# Fitting a nanobody to a NifU C-terminal domain

How does a binder cover a surface where greasy helical side chains lie beside charged residues and a loop rich in glycine and cysteine? Burying hydrocarbon is favorable, but polar groups stripped of water need new partners. This site on the NIF system FeS cluster assembly NifU C-terminal domain-containing protein poses that problem.

Target sequence: MPELKDKITDRLNELRTFLQSDGGDLEIIAIEGKVVRLKLRGACGGCPHAAMTIKNGLERVLREEIDPEIVIERVI

Starting nanobody: QVQLQESGGGLVQPGGSLRLSCAASGFIGLMSPSYWVRQAPEKGLEWVSTIIAGLGVTYYKDSVKGRFTVSRDNAKNTLYLQMNSLKPEDAAQYYCATERFFSEDGLYYRGQGTQVTVSS

Computed backbone of the complex, before any changes:
């Protein structure tokens, strides 16, 4: 059976395509159990409201598709 | 620069339906959050719905959940709000808005609005 970390990594890599087409990206810093630490990369580094909204959306996708206890912590 | 233009408002009876459109000029990415907000006379702006099209996620104010559906046609760069089972309390000026996250300006854009009137 695939490991939880592999499922999270694969799904986030799929979603990177949309970020990249928008001119941004994400970088997975670490996955420790159900806590995913990632960095959002893009032209607008100073947009904390939009960054939080996108992070919460990514978290919802992972929770609904993989595991409801997953937490994303955004690294600056 | 992005410009937003809402349309599709009008006068309907309670229980009726309307479909609002929000046409965008300029690039709005699939990961940029987009919103519908509304304002009734003598009230502040009220959030109605959010969509992040690239994630396939939508959010709704509790009072419209089950009656309103937000969507985006990515090819037409157009946001929609399907409003069913309209009530007098839904009457307002409706605005679409977006936040361009992957852009140096990081600006919040909002249109001029479209009026929804619900008469008994």
């Amino acid at each position: 059976m695939p490991e939880l970390k592999d499922k999270i990594t694969d799904r986030l890599n799929e979603l990177r395509t949309f970020l990249q087409s928008d001119g941004g990206d994400l970088e997975i810093i670490a996955i420790e159990g159900k806590v995913v630490r990632l960095k959002l990369r893009g032209a607008c580094g100073g947009c904390p409201h939009a960054a939080m909204t996108i992070k919460n959306g990514l978290e919802r996708v992972l929770r609904e598709e993989i595991d409801p206890e997953i937490v994303i912590e955004r690294v600056i | 620069q992005v410009q937003l233009q809402e349309s599709g408002g009008g006068l309907v009876q309670p229980g009726g339906s309307l479909r609002l459109s929000c046409a965008a000029s300029g690039f709005i990415g699939l990961m940029s959050p987009s919103y519908w907000v509304r304002q009734a006379p003598e009230k502040g702006l009220e959030w109605v719905s959010t969509i992040i099209a690239g994630l396939g996620v939508t959010y709704y104010k509790d009072s419209v959940k089950g009656r309103f559906t937000v969507s985006r046609d990515n090819a037409k760069n157009t946001l929609y709000l399907q409003m069913n089972s309209l009530k007098p309390e839904d009457a307002a000026q409706y605005y679409c808005a977006t936040e361009r996250f992957f852009s140096e300006d990081g600006l919040y854009y909002r249109g001029q609005g479209t009026q929804v009137t619900v008469s008994s």

All structures and binding effects here are computed, and none is measured in a laboratory. Numbering runs sequentially along each chain, without an antibody scheme. Each step mutates the current lead, the best nanobody so far, in its binding loops (CDRs).

## L55I

CDR2's Leu55 rests against target Leu15, Gly57, Leu58 and Val61. Does L55I help or hurt predicted binding?

Neither, so the starting design stays. Isoleucine reaches the same four residues, suggesting that this hydrophobic patch accepts either branching pattern.

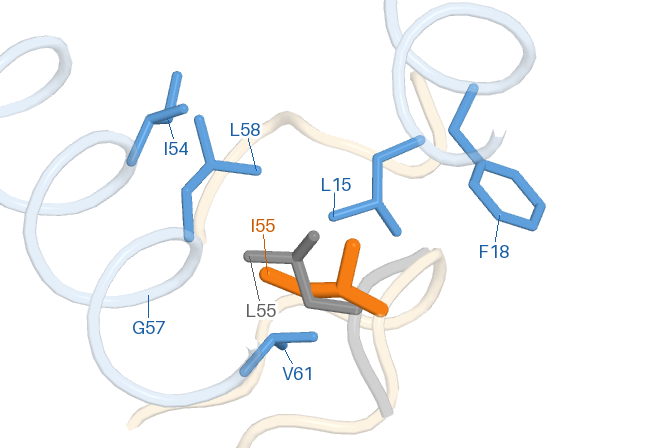
L55I beside target Leu15, Gly57, Leu58 and Val61, with the old side chain gray, the new one orange and target residues blue. Dashes in these pictures mark polar contacts in a single prediction; the text follows the consensus of the predictions, so the two can differ.

## M31Y and F102N

CDR1's Met31 contacts target Phe18, Leu19 and Asp22, while CDR3's Phe102 covers target Leu19, Asp22 to Gly24, Arg41 and Gly42. Is modelled binding tighter, looser or the same with M31Y and F102N?

Far looser, with no reliable pose. Crowding at 31, lost aromatic packing at 102, or both could be responsible.

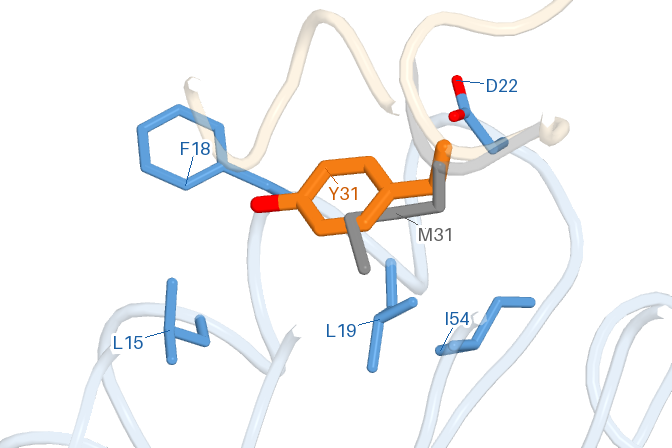
M31Y near target Phe18, Leu19 and Asp22.

## L30I and P33L

In CDR1, Leu30 touches target Phe18, and Pro33 meets target Thr53 and Ile54. Is the L30I/P33L variant predicted to bind more tightly than the current lead?

No, more weakly. Both positions keep their partners, but binder Tyr59 and Glu99 lose contact with target Arg60 and Ala50, respectively. The nanobody may sit slightly differently.

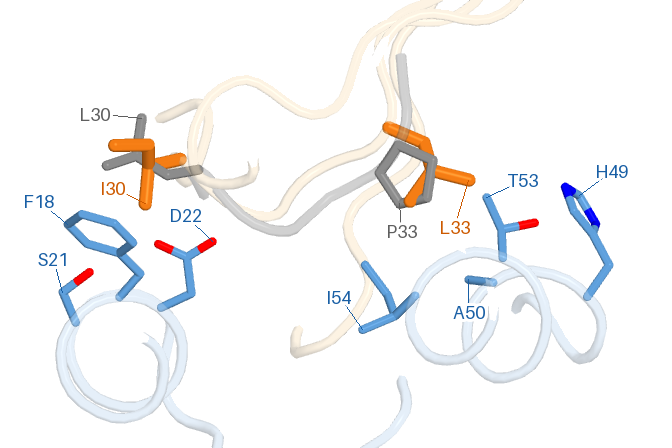
L30I and P33L with target Phe18, Asp22, Thr53 and Ile54.

## Y59Q

CDR2's Tyr59 lies against target Arg60. Is Y59Q expected to help or hurt binding?

It hurts. Glutamine only grazes the arginine, probably because it lacks the broad aromatic face that arginine often favors.

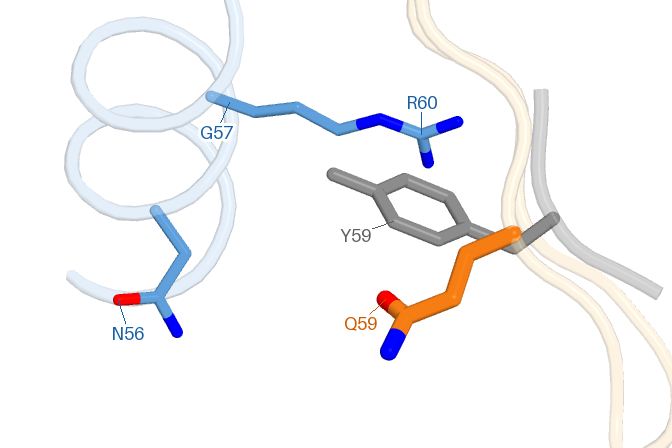
Y59Q near target Asn56, Gly57 and Arg60.

## M31Y and Y35S

Binder Met31 nestles against target Phe18, Leu19 and Asp22, while CDR1's Tyr35 brushes target His49 and Thr53. Do M31Y and Y35S make predicted binding tighter, looser or the same?

Much looser, and no dependable pose emerges. Both variants containing Tyr31 fare badly, which casts suspicion on its bulk without isolating it.

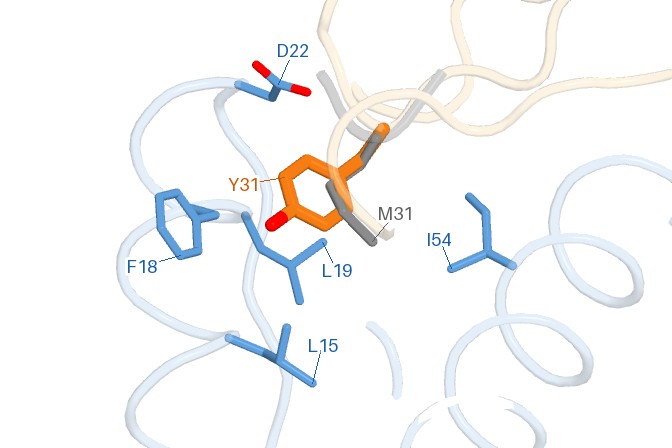
M31Y among target Leu15, Phe18, Leu19, Asp22 and Ile54.

## S32H and G54P

CDR1's Ser32 skims target Asp22, and CDR2's Gly54 skims target Leu15 and Phe18. Do S32H and G54P strengthen modelled binding?

No, they weaken it. His32 stays peripheral and Pro54 meets target Phe18, but binder Met31 and Tyr59 lose packing against target Asp22 and Arg60. Proline's rigidity or histidine's size may displace the loops.

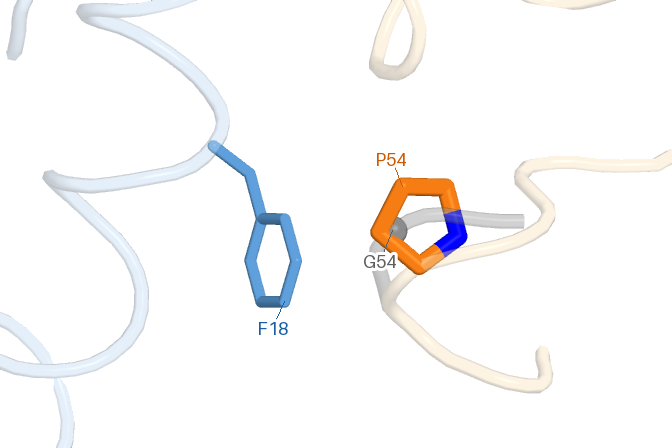
G54P beside target Phe18.

## P33A

Binder Pro33 sits against Thr53 and Ile54 on a target helix. Does P33A help or hurt computed binding?

It hurts greatly, leaving the pose uncertain. Proline's ring probably both fills space and shapes CDR1, which would also fit the poorer result for the variant containing Leu33.

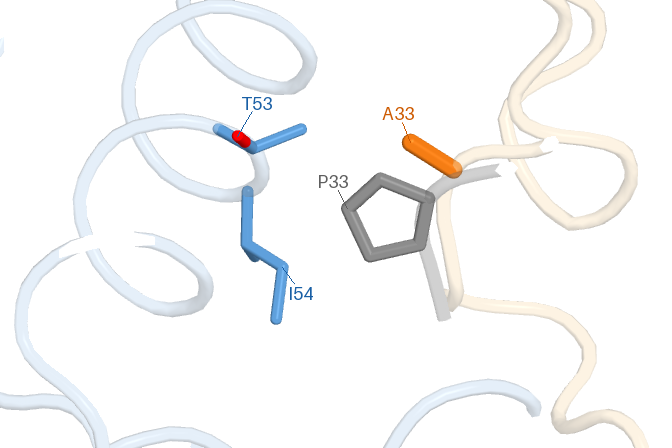
P33A facing target Thr53 and Ile54.

## G106F

CDR3's Gly106 hardly reaches target Cys44 and Cys47. What is the predicted verdict on G106F: tighter, looser or the same?

About the same. The ring settles against target Cys47, but an added contact at this edge apparently brings little net benefit.

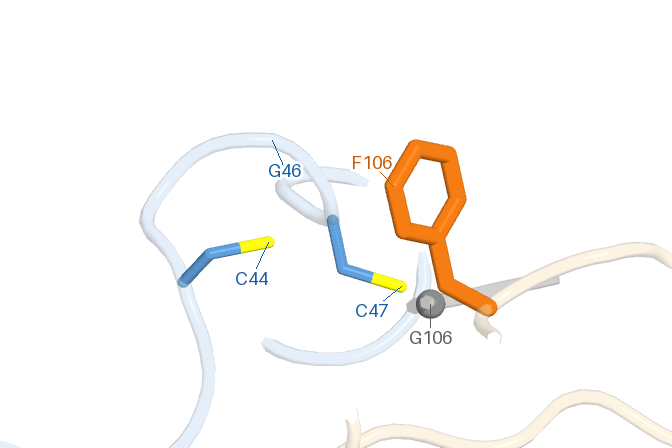
G106F near target Cys44, Gly46 and Cys47.

## V57W and S103R

CDR2's Val57 contacts target Arg60, and CDR3's Ser103 grazes target Ala43 and Cys44. Is the V57W/S103R variant expected to bind more tightly?

No, binding is predicted to weaken. Trp57 spreads across target Thr53, Gly57 and Arg60, while Arg103 remains marginal. Target Arg60 loses its hydrogen bond to binder Thr58 and its packing with binder Tyr59, which may outweigh the gains.

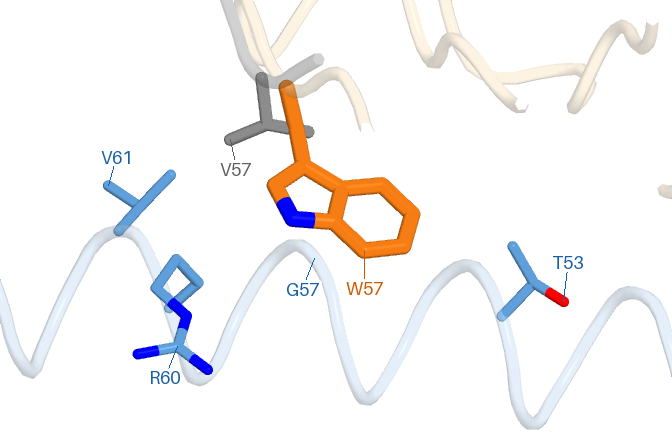
V57W with target Thr53, Gly57, Arg60 and Val61.

## M31N and S32K

Binder Met31 touches target Phe18, Leu19 and Asp22, and neighboring Ser32 just reaches that aspartate. Do M31N and S32K help or hurt predicted binding?

They hurt badly, and the nanobody cannot be placed reliably. Polar asparagine plausibly suits the greasy patch poorly, though lysine may contribute.

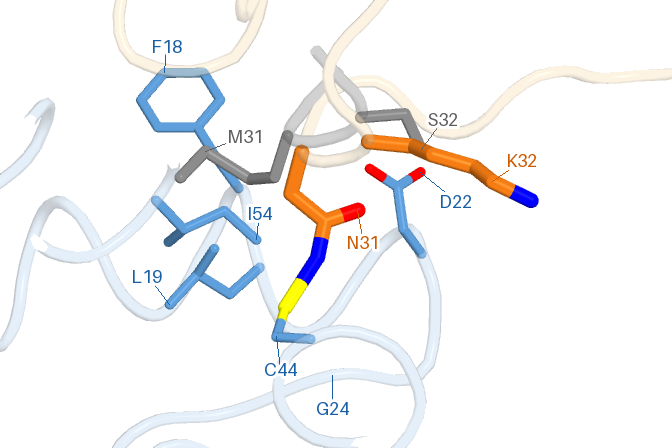
M31N and S32K near target Phe18, Leu19 and Asp22.

## L30D and V57L

Binder Leu30 leans on target Phe18, and binder Val57 on target Arg60. Is computed binding tighter, looser or the same with L30D and V57L?

Far looser, with no trustworthy pose. Aspartate replaces hydrocarbon with negative charge near target Asp22, a likely penalty that cannot be separated from the effect of V57L.

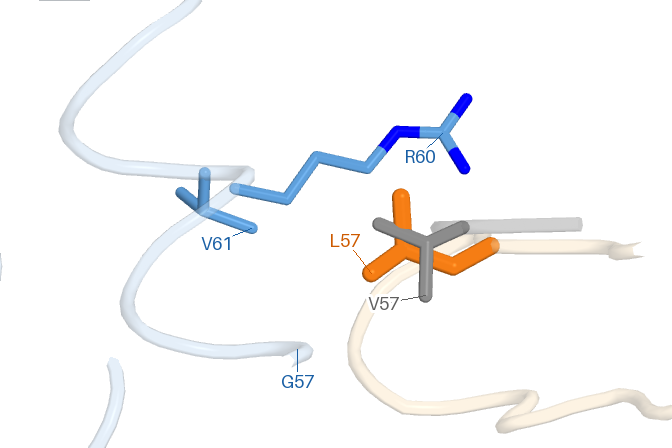
V57L beside target Gly57, Arg60 and Val61.

## L30F and G54R

Binder Leu30 contacts target Phe18, which binder Gly54 only brushes. Do L30F and G54R give tighter predicted binding?

No, it is much weaker. Phe30 keeps the backbone hydrogen bond to target Asp22 but loses target Phe18, which Arg54 now touches. Two larger side chains may fit this corner poorly.

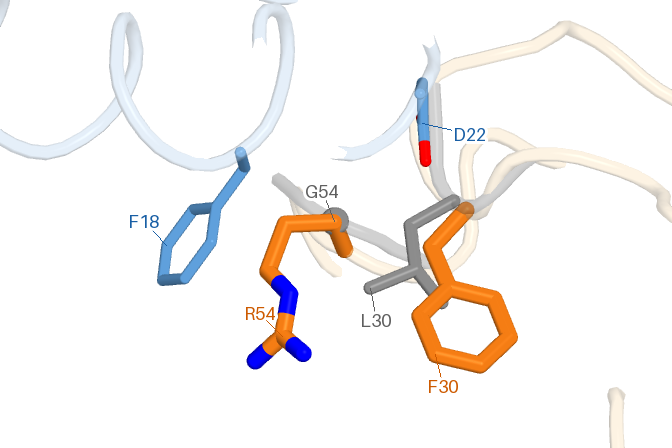
L30F and G54R with target Phe18 and Asp22.

## Y35H

Binder Tyr35 makes glancing contact with target His49 and Thr53. Does Y35H help or hurt modelled binding?

Neither. Histidine still grazes target His49, and binder Phe101 picks up target Ala43. This peripheral position seems to tolerate a smaller ring.

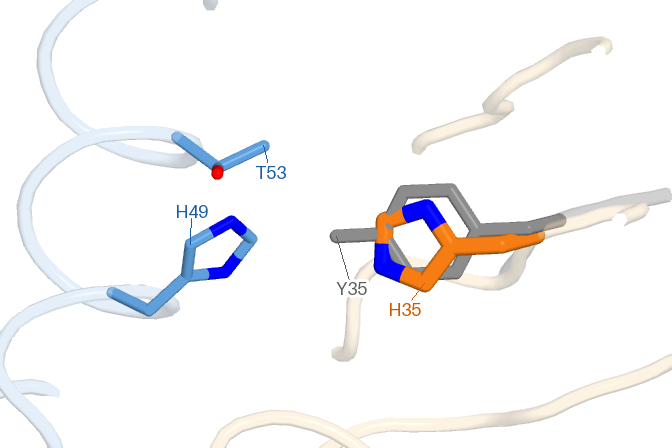
Y35H near target His49 and Thr53.

## M31V and E99T

Binder Met31 meets target Phe18, Leu19 and Asp22. CDR3's Glu99 hydrogen-bonds to target His49 and touches Ala50 beside it. Do M31V and E99T leave predicted binding tighter, looser or the same?

About the same. Val31 preserves methionine's contacts, including the backbone hydrogen bond to target Asp22, so a compact hydrophobic residue seems adequate. Thr99 gives up the bond to target His49, suggesting it is dispensable, although the two effects could offset each other.

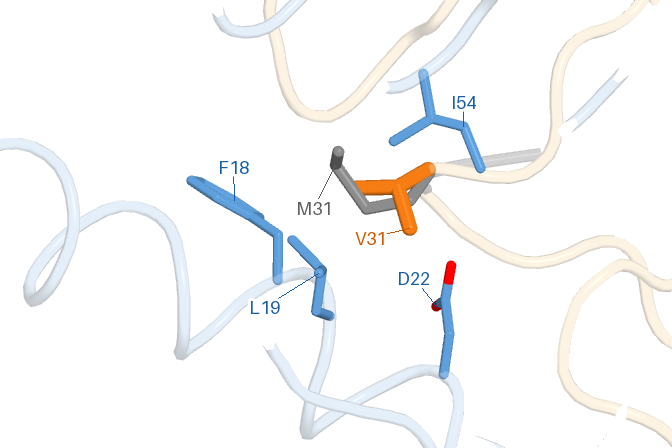
M31V beside target Phe18, Leu19 and Asp22.

## L107G

CDR3's Leu107 has no persistent contact with the target. Is the L107G variant predicted to bind more tightly than the current lead?

Yes, and it becomes the current lead, so L107G carries forward. Glycine makes no lasting contact either, leaving the gain unexplained by contacts. It may let CDR3 adopt a more favorable shape.

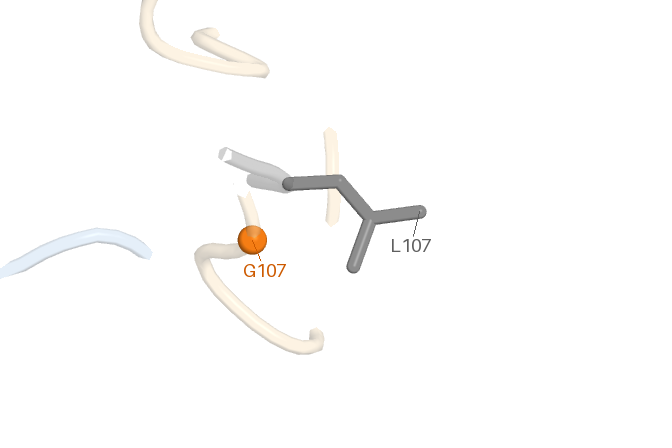
L107G, with no target residue close enough to draw.

## T58S

CDR2's Thr58 hydrogen-bonds through its backbone to target Arg60. Does T58S help or hurt expected binding?

Neither, and threonine stays. Serine keeps the bond, as is reasonable for a main-chain interaction, and binder Phe27 gains contact with target Asp22.

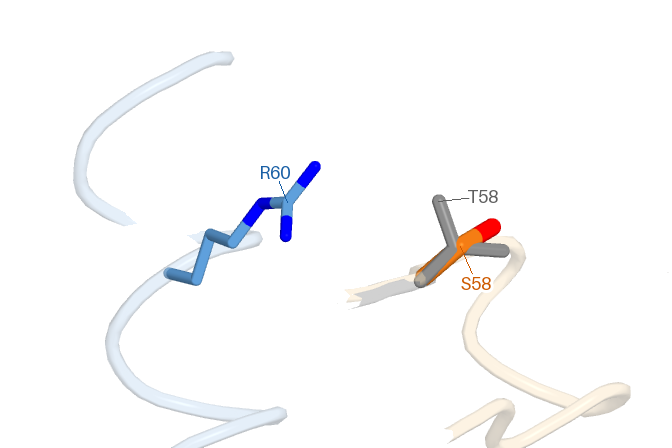
T58S beside target Arg60.

## M31V and I52Q

Binder Met31 lies against target Phe18, Leu19 and Asp22, and CDR2's Ile52 against target Thr53. Is modelled binding tighter, looser or the same with M31V and I52Q?

Far looser, without a credible pose. Because M31V is tolerated alongside E99T, suspicion falls on placing polar glutamine against the helix, though I52Q is not tested alone.

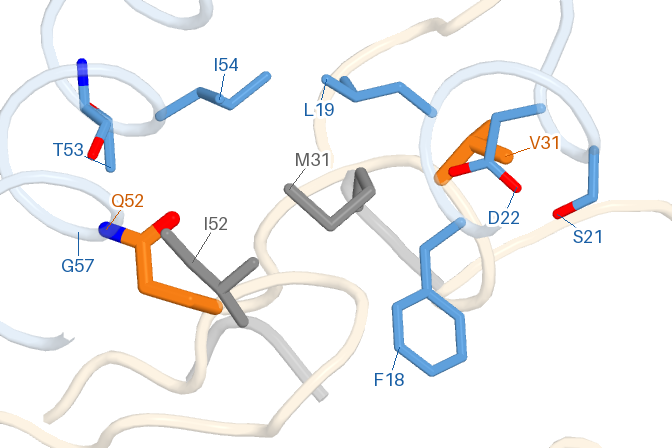
M31V and I52Q laid onto the earlier design's pose, with target Phe18, Leu19, Asp22 and Thr53.

## F102Y and E104Y

In the current lead's CDR3, Phe102 contacts target Asp22, Gly23 and Ala43, while Glu104 skims target Gly46. Do F102Y and E104Y tighten predicted binding?

No, they weaken it. Tyr104 rests on target Gly46, but Tyr102 retains only target Ala43, and binder Met31 loses packing with target Asp22. The added hydroxyl at 102 may be hard to accommodate.

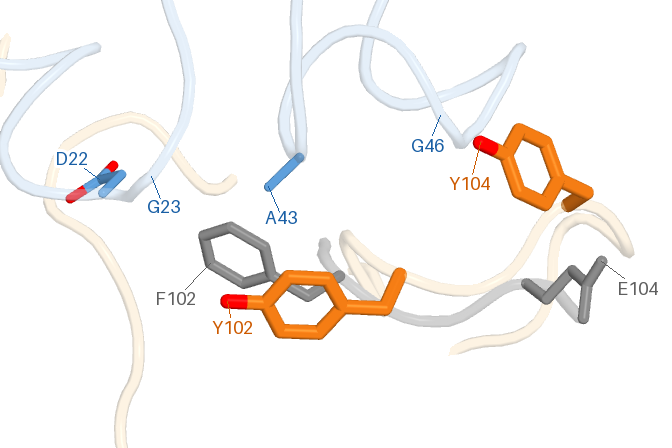
F102Y and E104Y with target Asp22, Gly23, Ala43 and Gly46.

## R100D and F101Y

In CDR3, Arg100 grazes target Cys47, and Phe101 touches target Ala50 and Ile54. Do R100D and F101Y help or hurt computed binding?

They help greatly, and both join the current lead. Tyr101 keeps those partners, adds target Arg41, Gly42, Cys47 and Ala51, and forms backbone-to-backbone hydrogen bonds with target Ala43 and Cys44. Asp100 only brushes the target's cysteines, and binder Met31 loses packing with target Asp22.

CDR3 appears to seat more closely along the target loop, satisfying its polar backbone. Neither mutation can take sole credit.

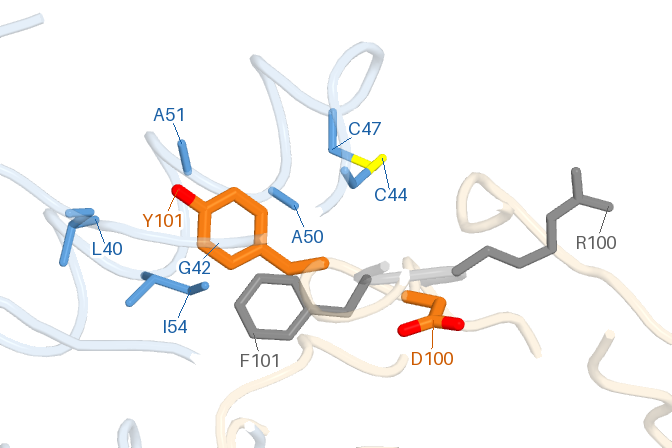
R100D and F101Y with target Gly42, Cys44, Cys47, Ala50, Ala51 and Ile54.

## The resulting design

The best design overall carries R100D, F101Y and L107G. It is predicted to bind far better than the start, with a confidently modelled interface.

Final sequence: QVQLQESGGGLVQPGGSLRLSCAASGFIGLMSPSYWVRQAPEKGLEWVSTIIAGLGVTYYKDSVKGRFTVSRDNAKNTLYLQMNSLKPEDAAQYYCATEDYFSEDGGYYRGQGTQVTVSS

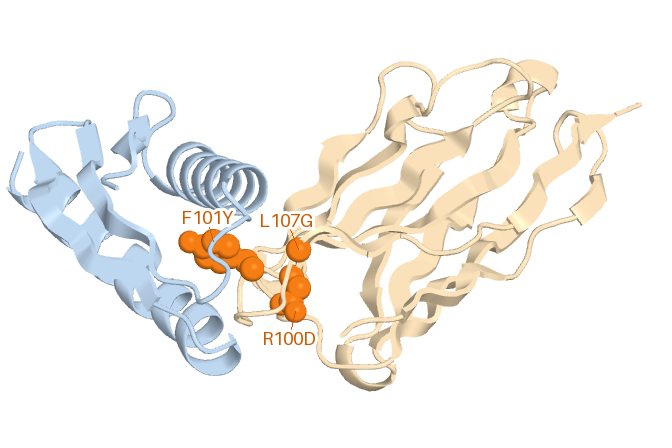
The whole complex, with the target pale blue, the binder pale orange and the changes R100D, F101Y and L107G as orange spheres.

## What this target wants from a binder

In CDR3, the predictions favor Tyr101, paired with Asp100, spanning the target's helix and cysteine-bearing loop while bonding backbone to backbone. They also favor phenylalanine at 102, beside target Leu19 and Asp22, and glycine at 107, outside the contact surface.

In CDR1, they favor leucine at 30, a modest hydrophobic residue at 31 and proline at 33, with the backbone at 30 and 31 bonding to target Asp22. In CDR2, they favor aliphatic side chains at 52 and 55, while Val57, the backbone of 58 and aromatic Tyr59 together hold target Arg60.

The clearest things to avoid are losing the rings of binder Pro33 and Tyr59. Paired mutations also argue, less directly, against polar replacements at binder positions 30, 31, 52 and 102, and against extra bulk at 30, 31, 54 and 57.